Replacements in a minibinder against a thiamine phosphate synthase/TenI domain protein

Target sequence: MSAGIAAECLAVKRRHKSRLPNLWLLTDQQRCPNPLAAILRLPRHGRAGVLIRHHLPPDQRSTIIRLCHARGIALVIAGATESGAHLRGGRWHDARRPRRGLLTASAHNQIELQNAMRRHVDLVFLSPAFATSSHPGARPLGSVRWARLARSIKLPVLALGGIQPRSLRRLGRFCAGAGGIGLFNATED

Starting binder sequence: RKKYSKKELKKMRKIVSKFLKMIAKKFKKGESFDLKNFSPSEQKLFKKAMKLIEKNDAFDEYLEKNR

Structure prediction before any mutation:
């Protein structure tokens, strides 16, 4: 994990009153098919979370569950309920609140933010905050619109998409943290 | 918190280093991470490293020094 990202996430925690993890690893099959190494680089003891957004073989899933539990890393596996749940666009696809762990949501606009708020999720990933090479030509929200959207709901809102240490500061006091896959790539030690 | 001798810490660091190299190799190739496809020696290393990670702050110390 980059030292700059970790320092900026700590600064976000001081500005925002959320007690939830403020640094999130989000996975997918193409860019992070085996997140184990990235998880091992995350800070322990409630400072970080992981959202698994793709299928994991059973042995790998079991290993990740044990690892996150042992290290105090929040874990959400999309499509499962034993380790939290995730609502794409703030909508249920399984229609169940998890008995354990966090309920998270993704959102890209005001409608999806409102969906997440109606479902009483614990936190929302609002994307795309900034331009990213993963989605060339996609129009990012930018810091002003991102902040306005995050202000519009009474939930912790985390930034996703094109996040760098400097750009994270530009999101202001309504930013509860950041997530991404790229946070752990070329800038990692 | 349990303290380990310098000799014990050195042994643990070797296990962790081999484990991280194995994971980095698998991760670089984009391979699906399925223990059934690991050699017997790779499976043994994986299990040994996981036990250290789950019970031992020395592994976390290693990660901090080698970030």
């Amino acid at each position: 994990m980059s030292a700059g990202i970790a320092a900026e996430c700590l600064a976000v925690k001081r500005r925002h009153k959320s007690r939830l993890p403020n640094l999130w690893l989000l996975t997918d099959q193409q860019r992070c098919p085996n997140p184990l190494a990235a998880i091992l680089r995350l800070p322990r003891h409630g400072r970080a979370g992981v959202l698994i957004r793709h299928h994991l073989p059973p042995d790998q899933r079991s290993t990740i569950i044990r690892l996150c539990h042992a290290r105090g890393i929040a874990l959400v596996i999309a499509g499962a309920t034993e380790s939290g749940a995730h609502l794409r666009g703030g909508r249920w696809h399984d229609a169940r609140r998890p008995r354990r762990g966090l309920l998270t949501a993704s959102a890209h606009n005001q409608i999806e933010l409102q969906n997440a708020m109606r479902r009483h999720v614990d936190l929302v990933f609002l994307s795309p905050a900034f331009a990213t090479s993963s989605h060339p030509g996609a129009r990012p929200l930018g810091s002003v619109r991102w902040a306005r959207l995050a202000r519009s709901i009474k939930l912790p809102v985390l930034a996703l998409g094109g996040i760098q240490p400097r750009s994270l500061r530009r999101l202001g006091r309504f930013c509860a943290g950041a997530g991404g896959i790229g946070l752990f790539n070329a800038t990692e030690d | 918190r349990k303290k380990y001798s310098k000799k014990e810490l050195k042994k643990m660091r070797k296990i962790v280093s081999k484990f991280l190299k194995m994971i980095a190799k698998k991760f670089k190739k984009g391979e699906s991470f399925d223990l059934k496809n690991f050699s017997p020696s790779e499976q043994k290393l994986f299990k040994k490293a996981m036990k250290l990670i789950e019970k031992n702050d020395a592994f976390d110390e290693y990660l901090e020094k080698n970030r």

The target is a thiamine phosphate synthase/TenI domain-containing protein from Rhodospirillales, and the binder is a helical minibinder of 67 residues. The site considered here includes the target's helical residues Ala3, Leu36, Ala37, Leu40, Arg41, Asp59, Gln60, Thr63, Arg66, Leu67, Ala70 and Arg71, along with its loop residues Pro33, Asn34, Arg44, Leu56 and Pro57. All structures and outcomes below come from a structure prediction model, so real binding may differ from what is described.

Each round makes one or more replacements in the best design so far and is compared with that design. The model cannot place the starting binder on the target with any certainty.

Round 1. I23S + L35I + E54R ranks about level with the starting design. The binder trades a hydrophobic side chain for a small polar one in its first helix, changes the branching of a loop leucine, and reverses a charge in its second helix. Its position on the target stays uncertain, so there are no contacts to compare, and the starting design is kept.

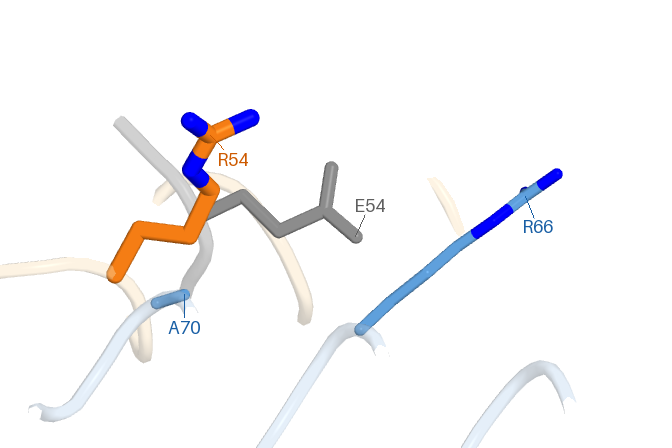
Close-up of E54R with target Arg66 and Ala70; in the close-ups the old side chain is gray, the new one orange and the target's residues blue. Each close-up shows one of several predicted models, with close polar atoms joined by dashes; the discussion ignores those that don't recur across predictions.

Round 2. F33I + M50W + E54D is predicted to bind worse. The binder's loop loses an aromatic ring, while its second helix gains a bulky one and has an acidic side chain shortened. Neither design settles into a dependable arrangement, and the decline cannot be assigned to any one replacement.

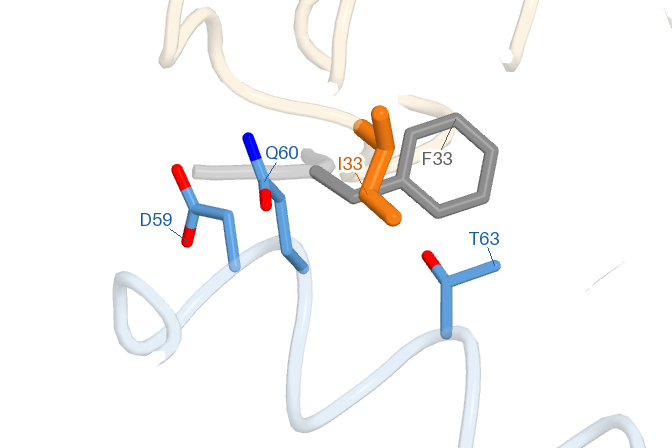
Close-up of F33I with target Asp59, Gln60 and Thr63, the two designs superposed.

Round 3. E54V alone is expected to hurt. Valine removes a negative charge from the binder's second helix and, being branched close to the backbone, suits a helix less well than glutamate. Either effect might matter, but with the binder still unplaced, no contact explains the result.

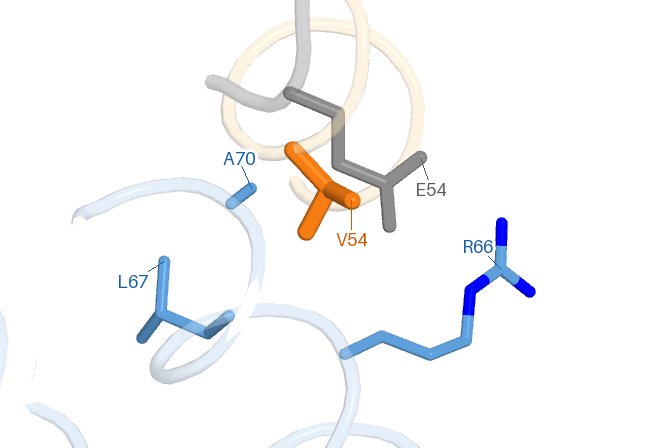
Close-up of E54V with target Arg66, Leu67 and Ala70.

Round 4. With S32N + D34S + E54M, the ranking is essentially unchanged. Two polar residues in the binder's loop are exchanged for other polar ones, and Glu54 gives way to an uncharged side chain of similar length. No reliable interface emerges, and the starting design stays.

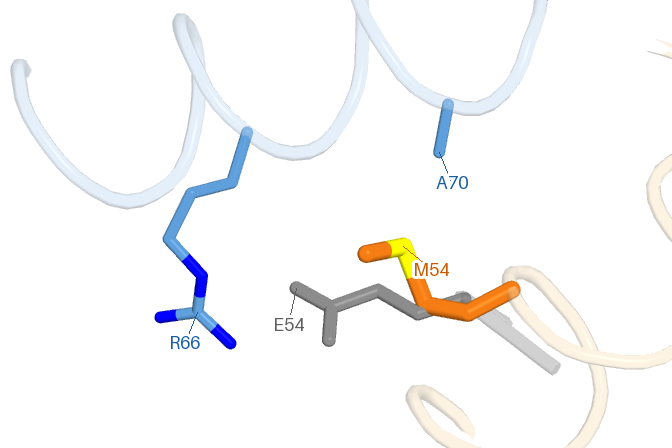
Close-up of E54M with target Arg66 and Ala70.

Round 5. I23V + S32K + M50V ranks lower. A hydrophobic side chain shrinks in each of the binder's first two helices, and the loop between them gains a positive charge. Having less nonpolar surface could be a disadvantage, although the placement remains too uncertain to test that idea.

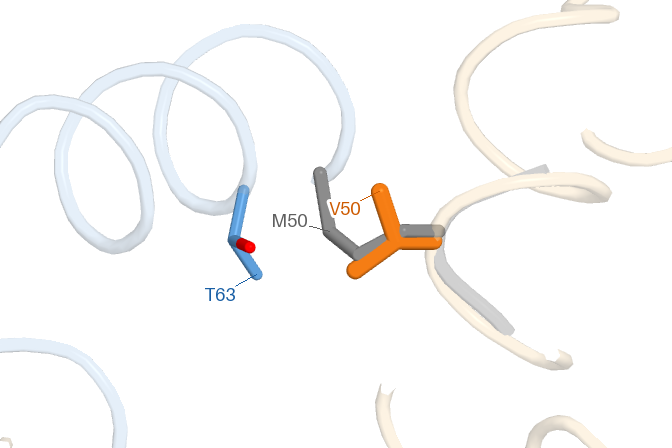
Close-up of M50V with target Thr63, the two designs superposed.

Round 6. F59L is predicted to be harmless, though it brings no gain. This position in the binder's third helix stays hydrophobic while losing its ring. Since neither version docks convincingly, the tie says little about what a formed interface would need here, and Phe59 is retained.

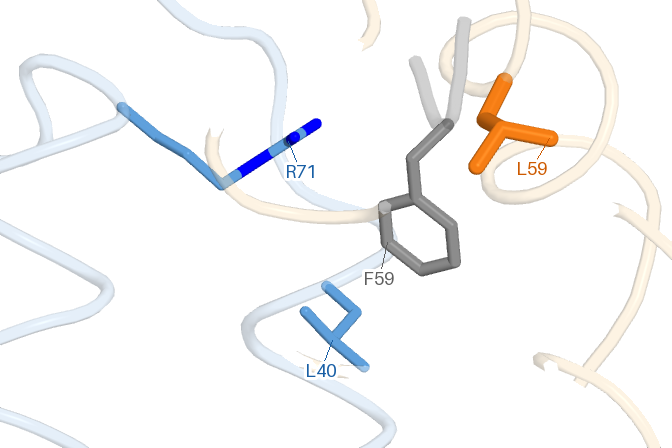
Close-up of F59L with target Leu40 and Arg71.

Round 7. F33W makes the modelled interaction much stronger. The binder now takes up a well-defined position, in which its loop residue Trp33 lies against target Asn34, Leu36, Gln60 and Thr63 and forms a backbone hydrogen bond with target Asp59. Tryptophan offers a broader flat face than phenylalanine and carries a ring NH, which plausibly suits this mixed polar and nonpolar patch. As the only replacement, it accounts for the gain. F33W is carried forward, and this variant becomes the best design so far.

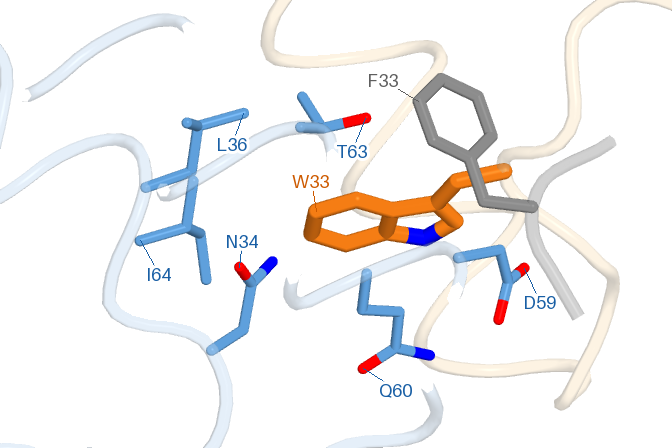
Close-up of F33W with target Asn34, Leu36, Asp59, Gln60, Thr63 and Ile64, the two designs superposed.

Round 8. I23N ranks far lower than the Trp33 design. Binder Ile23, in the first helix, rests against target Leu36, and with asparagine in its place the binder's position becomes uncertain again. In this background, the polar amide apparently cannot make up for the lost hydrophobic contact.

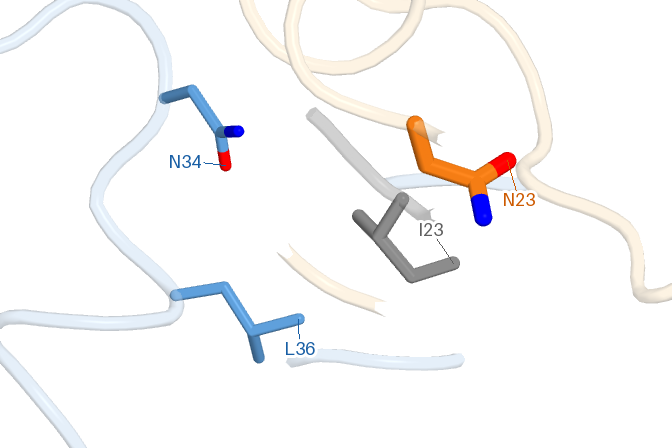
Close-up of I23N with target Asn34 and Leu36, the two designs superposed.

Round 9. F27Q is predicted to be very harmful. The ring of binder Phe27, one turn further along the first helix, covers target Pro33, Asn34 and Gln60. With glutamine, the model no longer finds a dependable fit. Aromatic rings stack well against proline and flat amide groups, and a flexible polar side chain probably cannot supply the same surface.

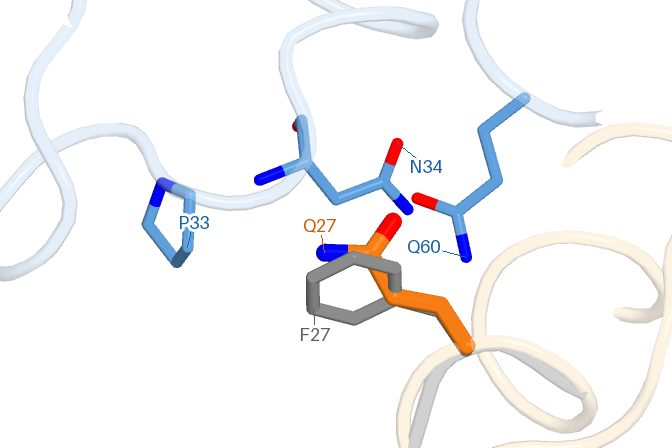
Close-up of F27Q with target Pro33, Asn34 and Gln60, the two designs superposed.

Round 10. F27Q + L35I + N56S also ranks far below the best design so far. Binder Leu35 and Asn56 lie in loops and have no consistent contact with the target, whereas Phe27 meets target Pro33, Asn34 and Gln60. The defined placement disappears as it does with F27Q alone, so loss of the ring is the likely cause, and the two loop replacements do not compensate.

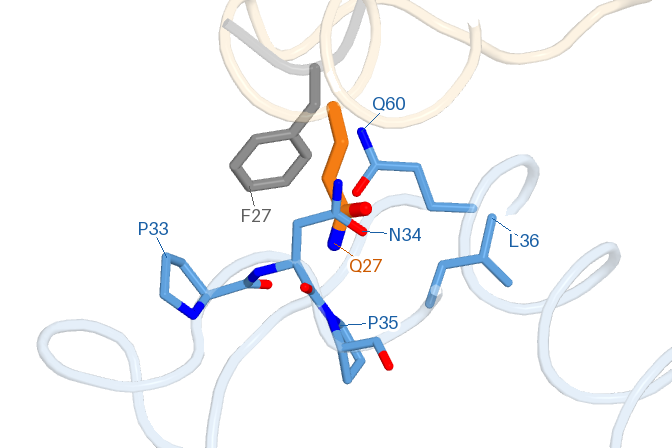
Close-up of F27Q with target Pro33, Asn34, Pro35, Leu36 and Gln60, the two designs superposed.

Round 11. M50Q is predicted to bind much worse. Binder Met50 reaches from the second helix to target Arg66 and Leu67, and the glutamine variant cannot be placed reliably. The two side chains are similar in length, which points to polarity as the problem. Methionine can lie along a leucine and the hydrocarbon stem of an arginine, where an amide would give up water for little return.

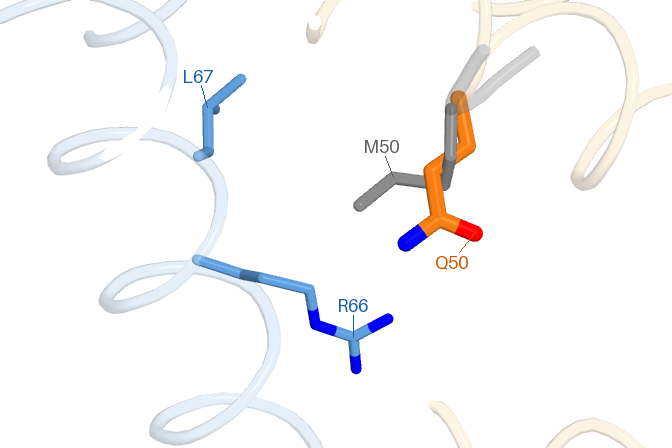
Close-up of M50Q with target Arg66 and Leu67.

Round 12. Under I23N + L35I + L52I, the modelled interaction gets far weaker. Of the three original binder residues, only Ile23 is in regular contact with the target, at Leu36; loop residue Leu35 and second-helix residue Leu52 are not. The binder again loses its defined position. This resembles I23N alone, and the two isoleucines provide no rescue.

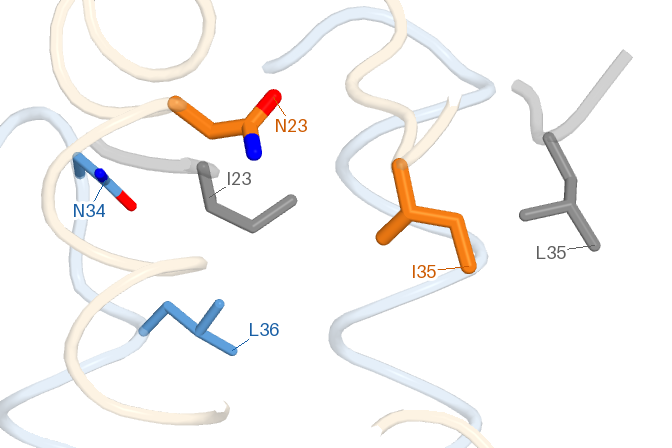
Close-up of I23N + L35I with target Asn34 and Leu36, the two designs superposed.

Round 13. I23N + N56S + D57P ranks higher and becomes the best design so far, with all three replacements carried forward. Binder Asn23 keeps the contact that isoleucine makes with target Leu36 and adds hydrogen bonds to target Asn34 and Gln60, whose amides are natural partners for its own. Position 56 stays clear of the target, and Pro57, in the third helix, gives up the faint contact between Asp57 and target Arg44.

Other contacts shift too. Binder Phe27 now reaches target Leu56, Met50 reaches target Thr63, and Trp33 gains a hydrogen bond to Thr63. Meanwhile, Trp33 leaves target Asn34 and Leu36, and binder Ile53 no longer packs against target Arg71. Because I23N alone ranks far lower, its fit here appears to depend on one or both of its companions. Proline may stiffen the start of the third helix and adjust how the binder sits, but this is an inference, and no single replacement can take the credit.

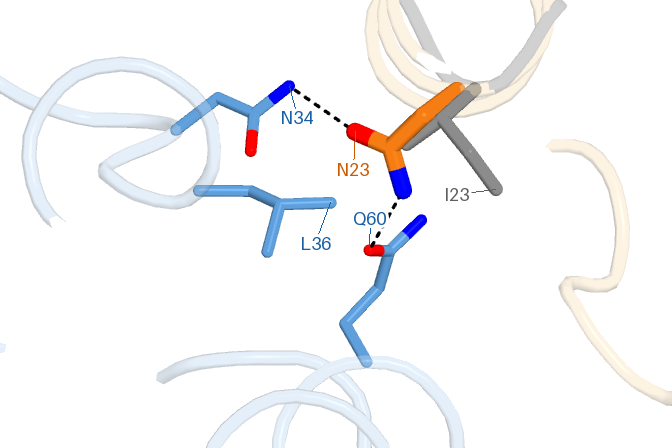
Close-up of I23N with target Asn34, Leu36 and Gln60.

Round 14. F27Q + L35I + I53V is expected to hurt badly. Binder Phe27 by now spans target Pro33, Asn34, Leu56, Pro57 and Gln60. Binder Ile53, in the second helix, sits against target Leu40 and Leu67 and has a backbone hydrogen bond with Arg71, while Leu35 has no lasting contact. The variant has no trustworthy placement. This agrees with the earlier F27Q variants, although the smaller side chain at position 53 may contribute.

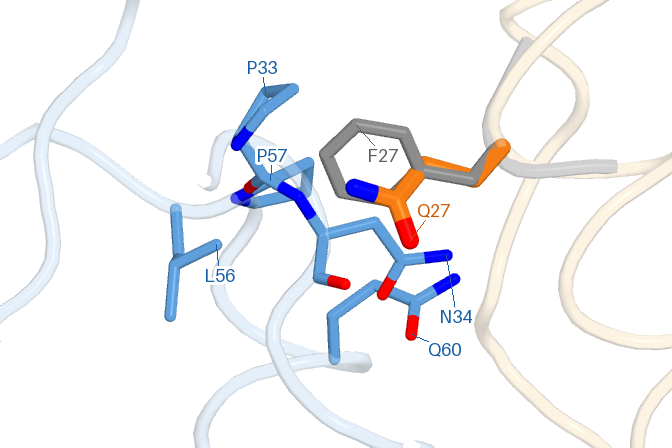
Close-up of F27Q with target Pro33, Asn34, Leu56, Pro57 and Gln60, the two designs superposed.

Round 15. F46N ranks much lower. Binder Phe46, in the second helix, only grazes target Thr63 and Arg66, and asparagine makes no consistent contact at all. So small a change at the interface does not explain so large a drop. The ring may instead support the binder's own fold, a job for which a small polar residue is poorly suited.

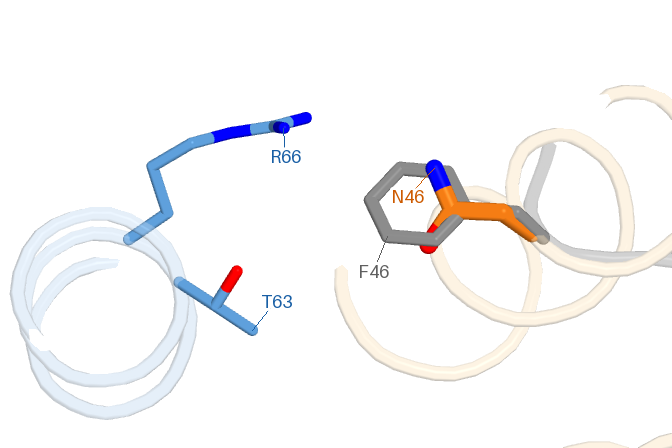
Close-up of F46N with target Thr63 and Arg66.

Round 16. I53V on its own is predicted to bind far worse. Valine preserves the contacts with target Leu40 and Leu67 and the backbone hydrogen bond with Arg71, but the neighbouring binder residue Glu54 loses touch with Leu67. Removing one carbon may loosen the fit of the second helix against these leucines, though the contacts explain the size of the loss only in part. Ile53 is retained.

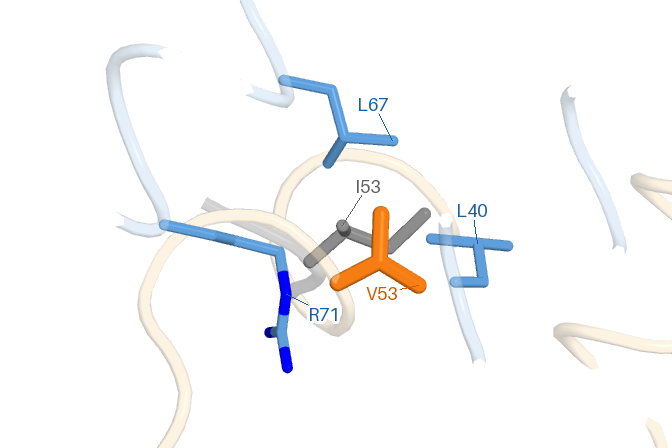
Close-up of I53V with target Leu40, Leu67 and Arg71.

The best design overall is that of round 13, which carries I23N + F33W + N56S + D57P. It ranks far above the starting design, and its interface is predicted with confidence.

Final binder sequence: RKKYSKKELKKMRKIVSKFLKMNAKKFKKGESWDLKNFSPSEQKLFKKAMKLIEKSPAFDEYLEKNR

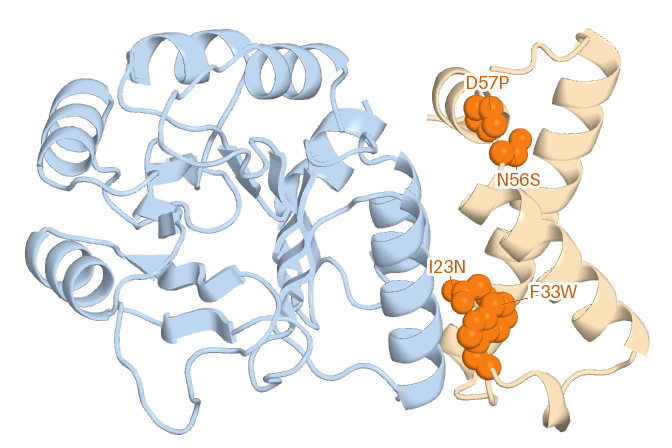
The whole final complex, with the target in pale blue, the binder in pale orange and the side chains that differ from the start as orange spheres.

For this target, the predictions favor large aromatic side chains at two binder positions: tryptophan at 33, against target Asp59, Gln60 and Thr63, and phenylalanine at 27, over target Pro33, Asn34, Leu56, Pro57 and Gln60. They also favor hydrophobic residues facing the target's leucines, with Met50 against Leu67 and its neighbours Thr63 and Arg66, and Ile53 against Leu40 and Leu67. Binder Phe19 and Leu20 add cover over target Leu36, with Leu20 also reaching Ala37 and Leu40, though neither is varied here. Binder Phe59 lies against target Leu40 and Arg71.

Acidic residues complement the target's arginines in the model, with salt bridges from binder Glu54 to Arg66 and from binder Asp60 to Arg44 and Arg71. Neither is replaced once the interface has formed, so their worth is untested. Asparagine at binder position 23 can hydrogen-bond to target Asn34 and Gln60, but it is favored only in the company of Ser56 and Pro57; without them, isoleucine ranks far higher. The predictions argue against glutamine at binder position 27 or 50, against asparagine in place of Phe46 despite its slight contact, and against shortening Ile53 to valine.